Researcher: The target is a nicotinamidase-related amidase from Butyrivibrio.

Target sequence: MKILLVIDVQEKYLNYYDADLLPRINAKIAAANSTGTHVFYIRNIGIHGDDGSYALAKDLLIVSDYIYEKKFPSAFTNDSFVKELKIQNVTELEIIGVDGNSCIKKTCLDAANAGYKVTLNLQCTATRNEKIFEKTLNELRNAGVIITV

Starting binder: MTKKERRLDRAGWIARVLAQDHIDRHGGDRADKRRVFRRVLRIALAPYTGMTEADLDAVIREAFA

Modelled complex:
Amino acid sequence: MKILLVIDVQEKYLNYYDADLLPRINAKIAAANSTGTHVFYIRNIGIHGDDGSYALAKDLLIVSDYIYEKKFPSAFTNDSFVKELKIQNVTELEIIGVDGNSCIKKTCLDAANAGYKVTLNLQCTATRNEKIFEKTLNELRNAGVIITV
Amino acid sequence: MTKKERRLDRAGWIARVLAQDHIDRHGGDRADKRRVFRRVLRIALAPYTGMTEADLDAVIREAFA
């Protein structure tokens, strides 16, 4: 089974990225939902825990209750998330969100290493540092991650 | 750097990465790589208005100079 994994699309982070990112992400979520693809959401709460400032973006389209938190870059550090992937017999992840050089990168690498078929959608991905993102994409390709636009 | 210039720059290096990926997987010559590069560039720029064929041609000329 394939899921759409939405990484760290949170109100406090939106201003670091182009304003048209969120509409593109929402369009992708709506398309996935219309075809019965389950949508999972990850939010970063930091290493000190959730102080209430880590809400998902106000205008983010929420179509499921598969919402998980993480304190570290990779979503695979959340055992409940990993367990749910197994319960649902997930074999394929399409990953969107931010930041391409940190949480996206680490999650993609961990997913590929765990044996998932991983696709990273660049139209719905953004980074604060474009200078290093090409190197990040080549590293992901070398790990077997499929890069799409 | 303007928003348009940033978008063209990003689309250009995405196209470079993915065209090389295509050649690595399927083979092909420089003409094949240019064809894939152009296709990826159009897809990457499709969400944006104000992108002209001259803009795409300039990105391609620079990449294949």

Every structure and every gain, loss or tie discussed here is computed rather than measured.

What does Asp21Pro do in the first round?

Modeller: It makes a poorer predicted binder. Asp21, in the binder's first helix, lies against the target's Arg141 and forms a salt bridge with it. With proline, no reliable binding arrangement emerges. Proline removes the charge and tends to disrupt helices, and either could be responsible.

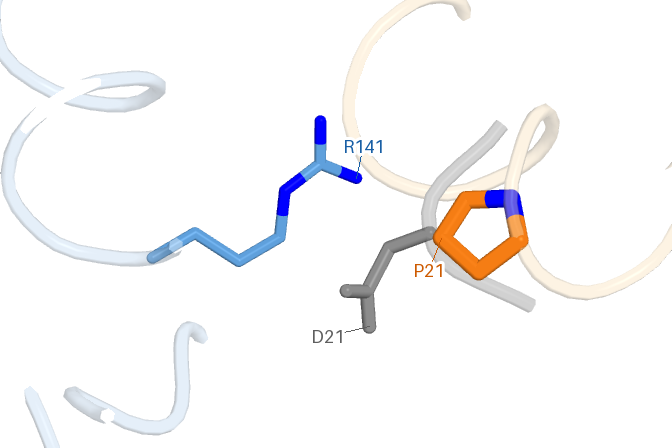
Asp21Pro beside the target's Arg141, with the old side chain gray, the new one orange and target residues blue. The close-ups each come from a single predicted structure, whose polar contacts are dashed; the text follows the consensus of the predictions, so the two can differ.

Researcher: And Ile43Arg, in the second helix?

Modeller: That is a better predicted binder and becomes the reference. Arginine keeps isoleucine's contact with the target's Val149, though the backbone hydrogen bond to Gln123 goes. Elsewhere, binder Ile14 reaches Val149 and binder Leu18 reaches Thr148, while binder Arg10 comes near the target's like-charged Arg24. These mixed changes don't clearly explain the gain.

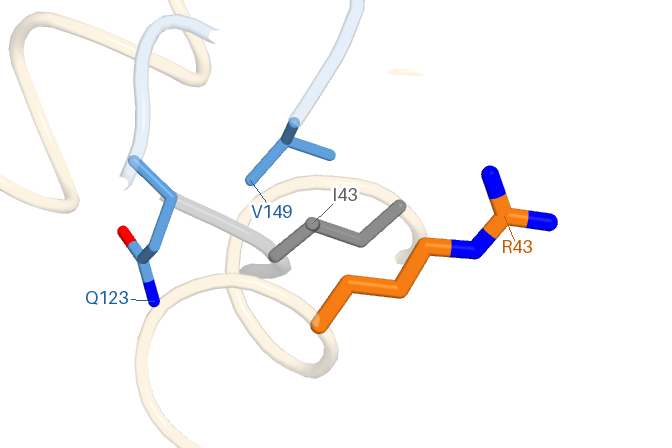
Ile43Arg with the target's Gln123 and Val149.

Researcher: What about adding Trp13Tyr + Ala44Val?

Modeller: The result is a far better predicted binder, and both mutations enter the reference. In the first helix, Trp13 rests on the target's Phe133 and Leu137 and hydrogen-bonds to Glu134. Tyrosine touches those same residues and also Glu130, which becomes its hydrogen-bond partner. In the second helix, Ala44's backbone bond to Gln123 gives way to valine's nonpolar contact with Val149.

Binder Arg43 picks up a backbone bond to Gln123, and Val17 meets the target's Leu137. The previous round's added contacts disappear, including the close approach of like charges. A snugger fit may explain the gain, but neither mutation can be credited alone.

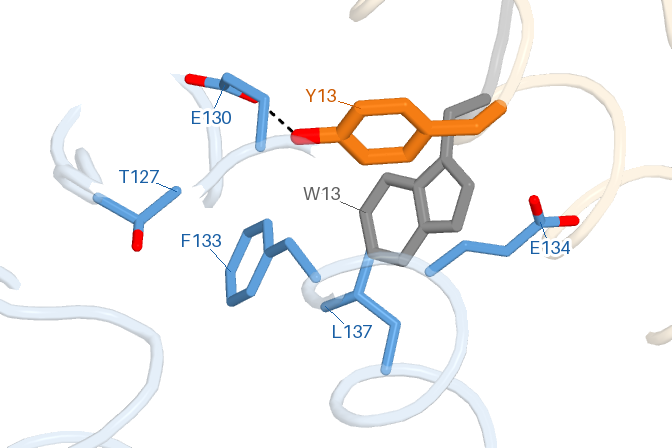
Trp13Tyr near the target's Glu130, Phe133, Glu134 and Leu137, with the old binder laid onto the new pose.

Researcher: How does Asp24Glu + Tyr48Phe compare?

Modeller: It is about as good a predicted binder, so the reference stays. At binder position 24, in the first helix, glutamate preserves the salt bridge to the target's Arg141. In the loop, Tyr48 only grazes the target's Asp20 and Arg24, whereas phenylalanine settles against that arginine. Binder Pro47 also meets Gln123, but the added contact brings no net benefit.

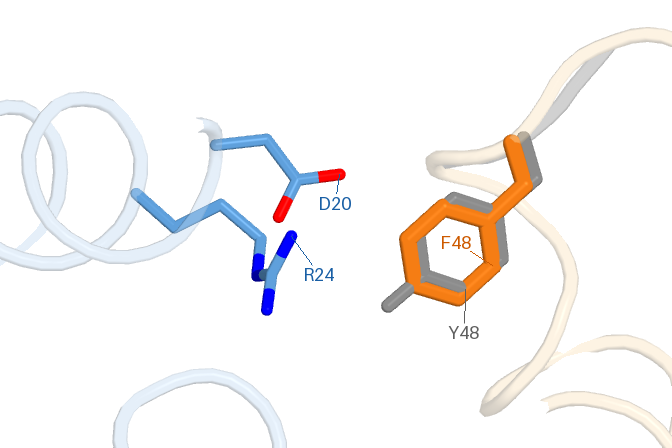
Tyr48Phe with the target's Asp20 and Arg24.

Researcher: What happens with Met51Ile + Ile60Glu?

Modeller: The predicted binder is neither better nor poorer, and the reference is unchanged. Position 51 is in a loop and position 60 in the third helix. Neither holds a lasting contact with the target before or after, which probably explains the tolerance.

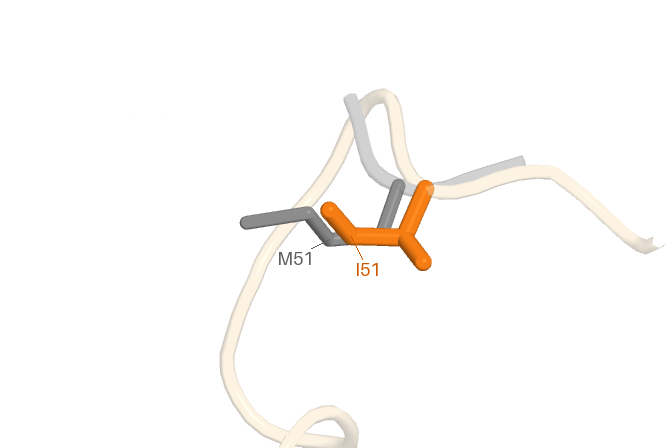
Met51Ile, with no target residue close enough to draw.

Researcher: Next is Asp24Tyr.

Modeller: That gives a much poorer predicted binder. A bulky, neutral ring replaces the acid that pairs with the target's Arg141, and the complex can no longer be placed with confidence. Since glutamate is tolerated here, the lost charge is a likely cause.

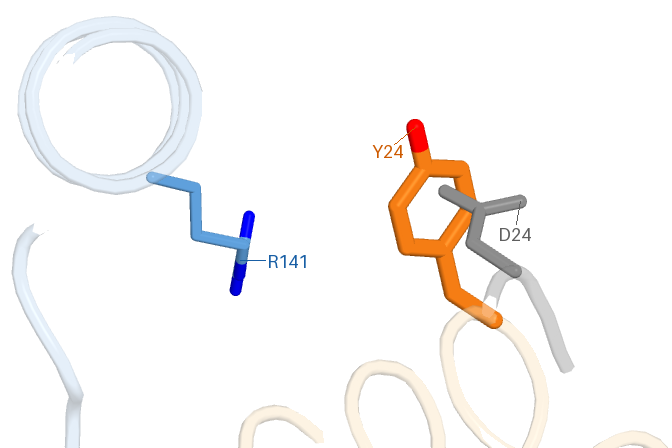
Asp24Tyr beside the target's Arg141.

Researcher: What comes of Arg10Lys + Asp21Glu?

Modeller: A far poorer predicted binder, sitting in a different pose. Arg10, in the first helix, hydrogen-bonds to the backbone of the target's Leu122 and Thr125 and forms a salt bridge with Glu130. Lysine instead lies against Glu134. Binder Glu21 still pairs with Arg141 but loses aspartate's close packing. Both charges are conserved, so side-chain geometry seems to matter, though the mutations' effects can't be separated.

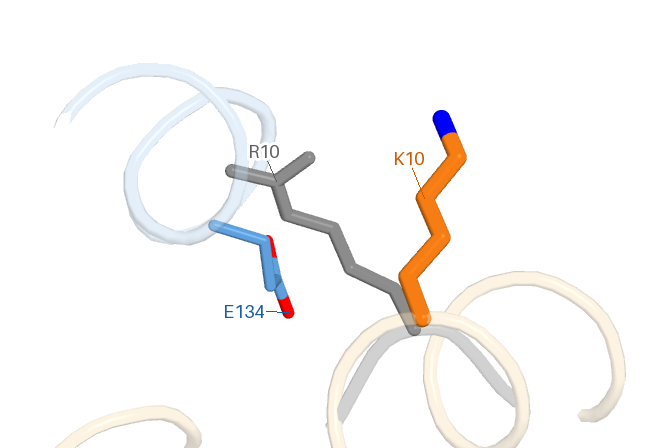
Arg10Lys near the target's Glu134, with the old binder laid onto the new pose.

Researcher: And Arg6Leu + Asp21Glu?

Modeller: This pair is a much poorer predicted binder too. Arg6, early in the first helix, forms a salt bridge with the target's Asp18, while leucine finds no steady partner. Binder Glu21 touches Arg141, this time without a salt bridge. Asp21Glu is common to both rounds, making its extra length suspect, but it never appears alone.

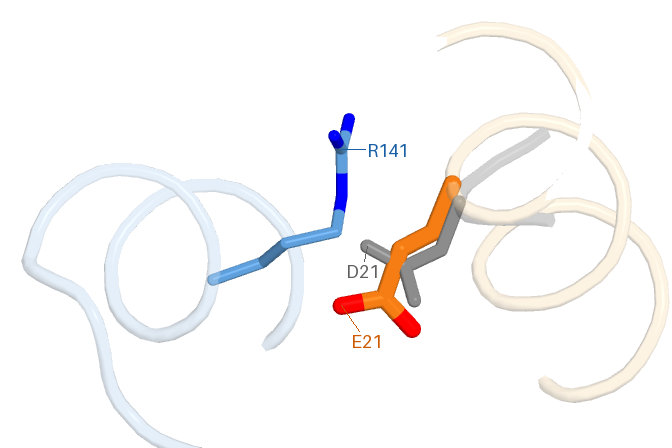
Asp21Glu beside the target's Arg141.

Researcher: How does Arg16His fare?

Modeller: It leaves a far poorer predicted binder. From the first helix, Arg16 lies along the target's Glu134 and forms a salt bridge with it. Histidine hardly reaches that glutamate. Being shorter and mostly uncharged, it probably cannot supply either interaction.

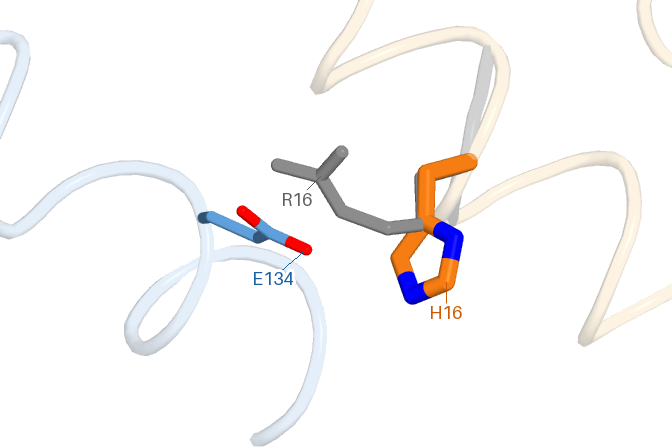
Arg16His beside the target's Glu134.

Researcher: What about Lys3Leu + Arg16Gln?

Modeller: Again the predicted binder is much poorer. Lys3, at the start of the first helix, has no stable target contact, and leucine only brushes the target's Asp18. Glutamine at binder position 16 loses the salt bridge and scarcely meets Glu134. The histidine result points toward that loss, although Lys3Leu may contribute.

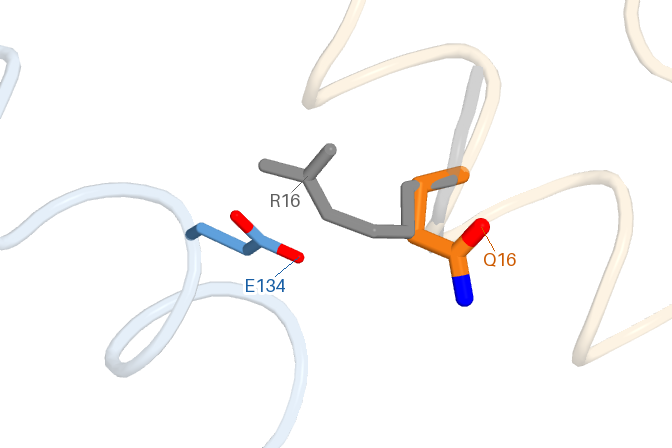
Arg16Gln beside the target's Glu134.

Researcher: Where does Asp24Asn land?

Modeller: Far below the reference as a predicted binder. Asparagine is nearly aspartate's size but neutral, and the salt bridge to the target's Arg141 dwindles to a glancing contact. This suggests that the position needs a negative charge, and that polarity alone falls short.

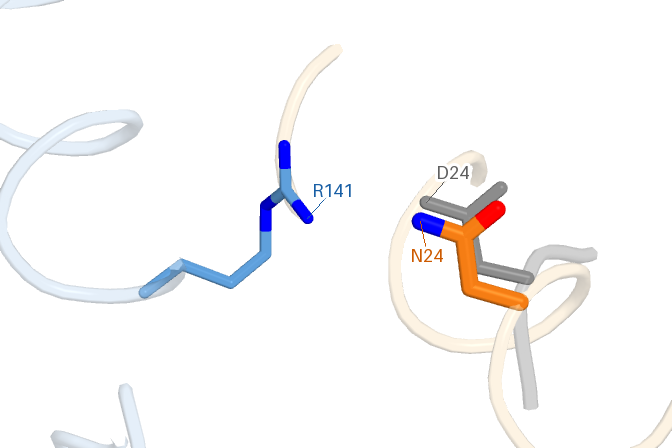
Asp24Asn beside the target's Arg141.

Researcher: What does Arg16Met + Asp21Asn give?

Modeller: It gives a much poorer predicted binder, with no dependable pose. The mutations remove the charges that pair with the target's Glu134 and Arg141, respectively. Losing those salt bridges is a plausible cause, but their shares are unknown.

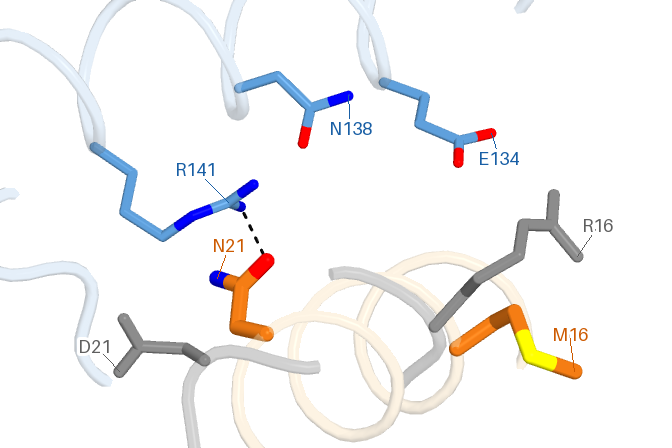
Arg16Met + Asp21Asn with the target's Glu134, Asn138 and Arg141.

Researcher: And Arg10Leu + Tyr13Arg?

Modeller: Together they make a poorer predicted binder, and the pose changes. Leucine cannot reproduce Arg10's backbone hydrogen bonds or its salt bridge to the target's Glu130, and it rests on Glu134 instead. Binder Arg13 trades tyrosine's broad contact and hydrogen bond for a salt bridge to Glu134. This round alone can't assign the loss to either.

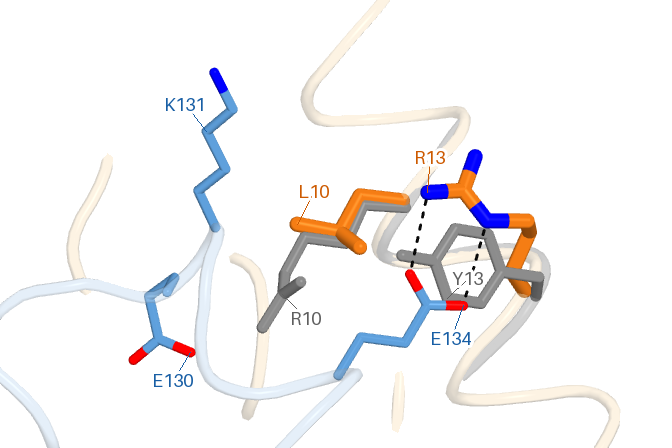
Arg10Leu + Tyr13Arg near the target's Glu130, Lys131 and Glu134, with the old binder laid onto the new pose.

Researcher: What does Arg10Gln do by itself?

Modeller: The design becomes a far poorer predicted binder, and its placement is uncertain. Glutamine can donate hydrogen bonds, but it is shorter and neutral. Arginine's long side chain and flat, charged tip seem suited to engaging the target's Glu130 and the backbone of Leu122 and Thr125 at once, which lysine and leucine also fail to do.

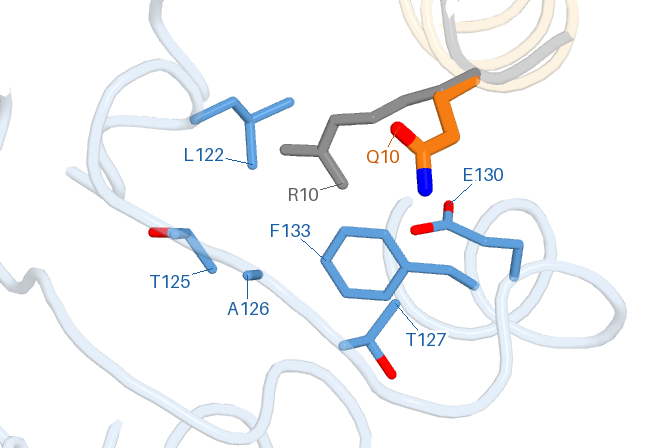
Arg10Gln near the target's Leu122, Thr125 and Glu130, with the variant laid onto the earlier design's pose.

Researcher: And Tyr13Arg by itself?

Modeller: It is a comparable predicted binder, so the reference keeps tyrosine. Arginine gives up the hydrogen bond to the target's Glu130 and the contacts with Phe133 and Leu137. It lies along Glu130, Lys131 and Glu134, forming a salt bridge with the last. Binder Arg10 and Pro47 gain contact with Glu130 and Gln123, respectively, while Leu18 leaves Val149. The exchanges appear to balance, which implicates Arg10Leu in the earlier pair's decline.

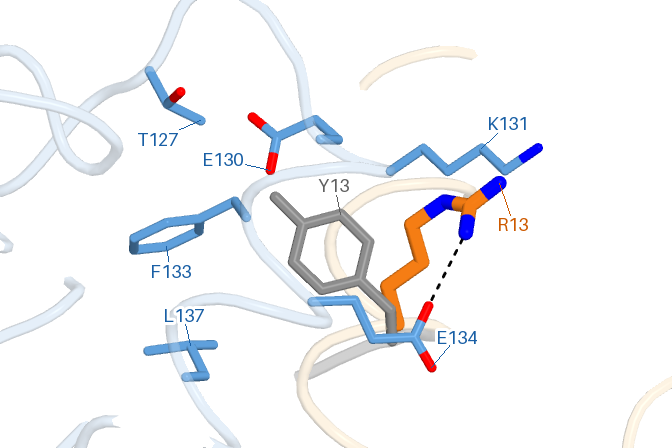
Tyr13Arg with the target's Glu130, Lys131, Phe133, Glu134 and Leu137.

Researcher: How about Leu18Glu?

Modeller: That is a much poorer predicted binder, without a trustworthy pose. Binder Leu18, in the first helix, nestles against the target's Ile147 and Val149. Glutamate would put a charge on this nonpolar patch, probably shedding water with no partner to compensate.

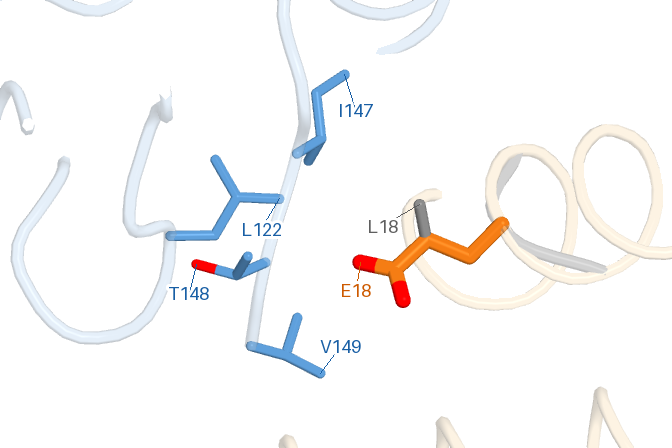
Leu18Glu near the target's Ile147 and Val149, with the variant laid onto the earlier design's pose.

Researcher: And Asp24Ala?

Modeller: Alanine yields a far poorer predicted binder. The salt bridge to the target's Arg141 goes, and no steady contact replaces it. Large, similar-sized and small neutral residues all lose here, reinforcing the case for an acid.

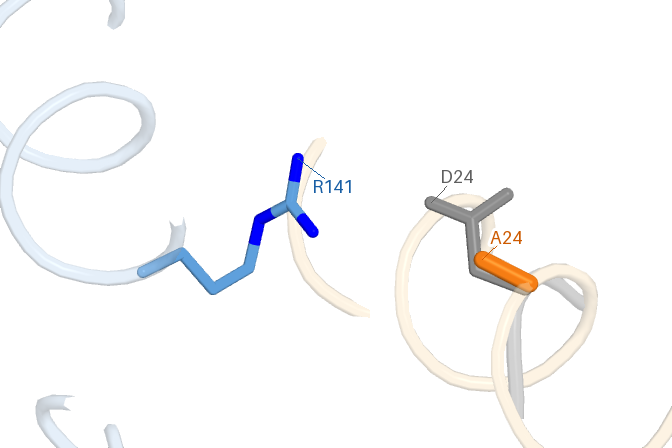
Asp24Ala beside the target's Arg141.

Researcher: Which design is best overall?

Modeller: The reference carrying Trp13Tyr + Ile43Arg + Ala44Val. It is a far better predicted binder than the starting design, and its interface is modelled with confidence.

Final sequence: MTKKERRLDRAGYIARVLAQDHIDRHGGDRADKRRVFRRVLRRVLAPYTGMTEADLDAVIREAFA

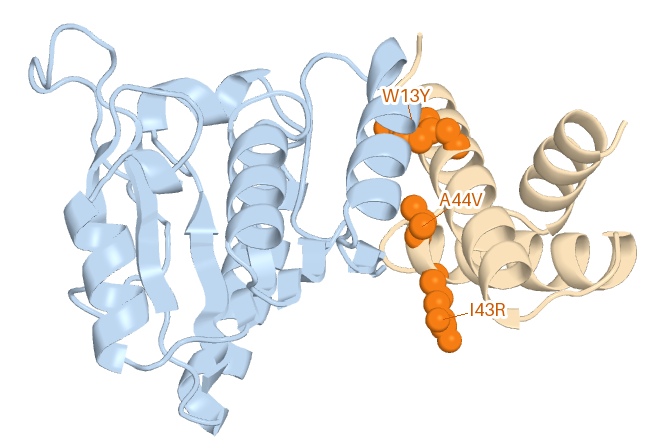
The final complex, with the target pale blue, the binder pale orange and side chains that differ from the start as orange spheres.

Researcher: So what does this target want from a binder?

Modeller: The predictions favor a first helix that combines well-placed charges with nonpolar contacts. They favor Arg10 facing the target's Glu130 and nearby backbone, Arg16 facing Glu134, and both Asp21 and an acid at position 24 facing Arg141. Binder Arg6 and Arg7 pair with the target's Asp18 and Asp20, though neither is changed on its own.

For packing, they favor a hydrophobic residue like Leu18 against the target's Ile147 and Val149, with Arg43 and Val44 from the second helix also covering Val149. Binder Ile14 and Val17 add contact with Leu122 and Leu137, respectively. Position 13 accepts tyrosine or arginine, while the changes tried at 48, 51 and 60 appear to matter little.

They argue against neutralizing the charges at binder positions 10, 16 and 24, placing proline at 21 or putting an acid at 18. Even charge-preserving swaps at 10 and 21 deserve caution, since reach and shape seem to count as well.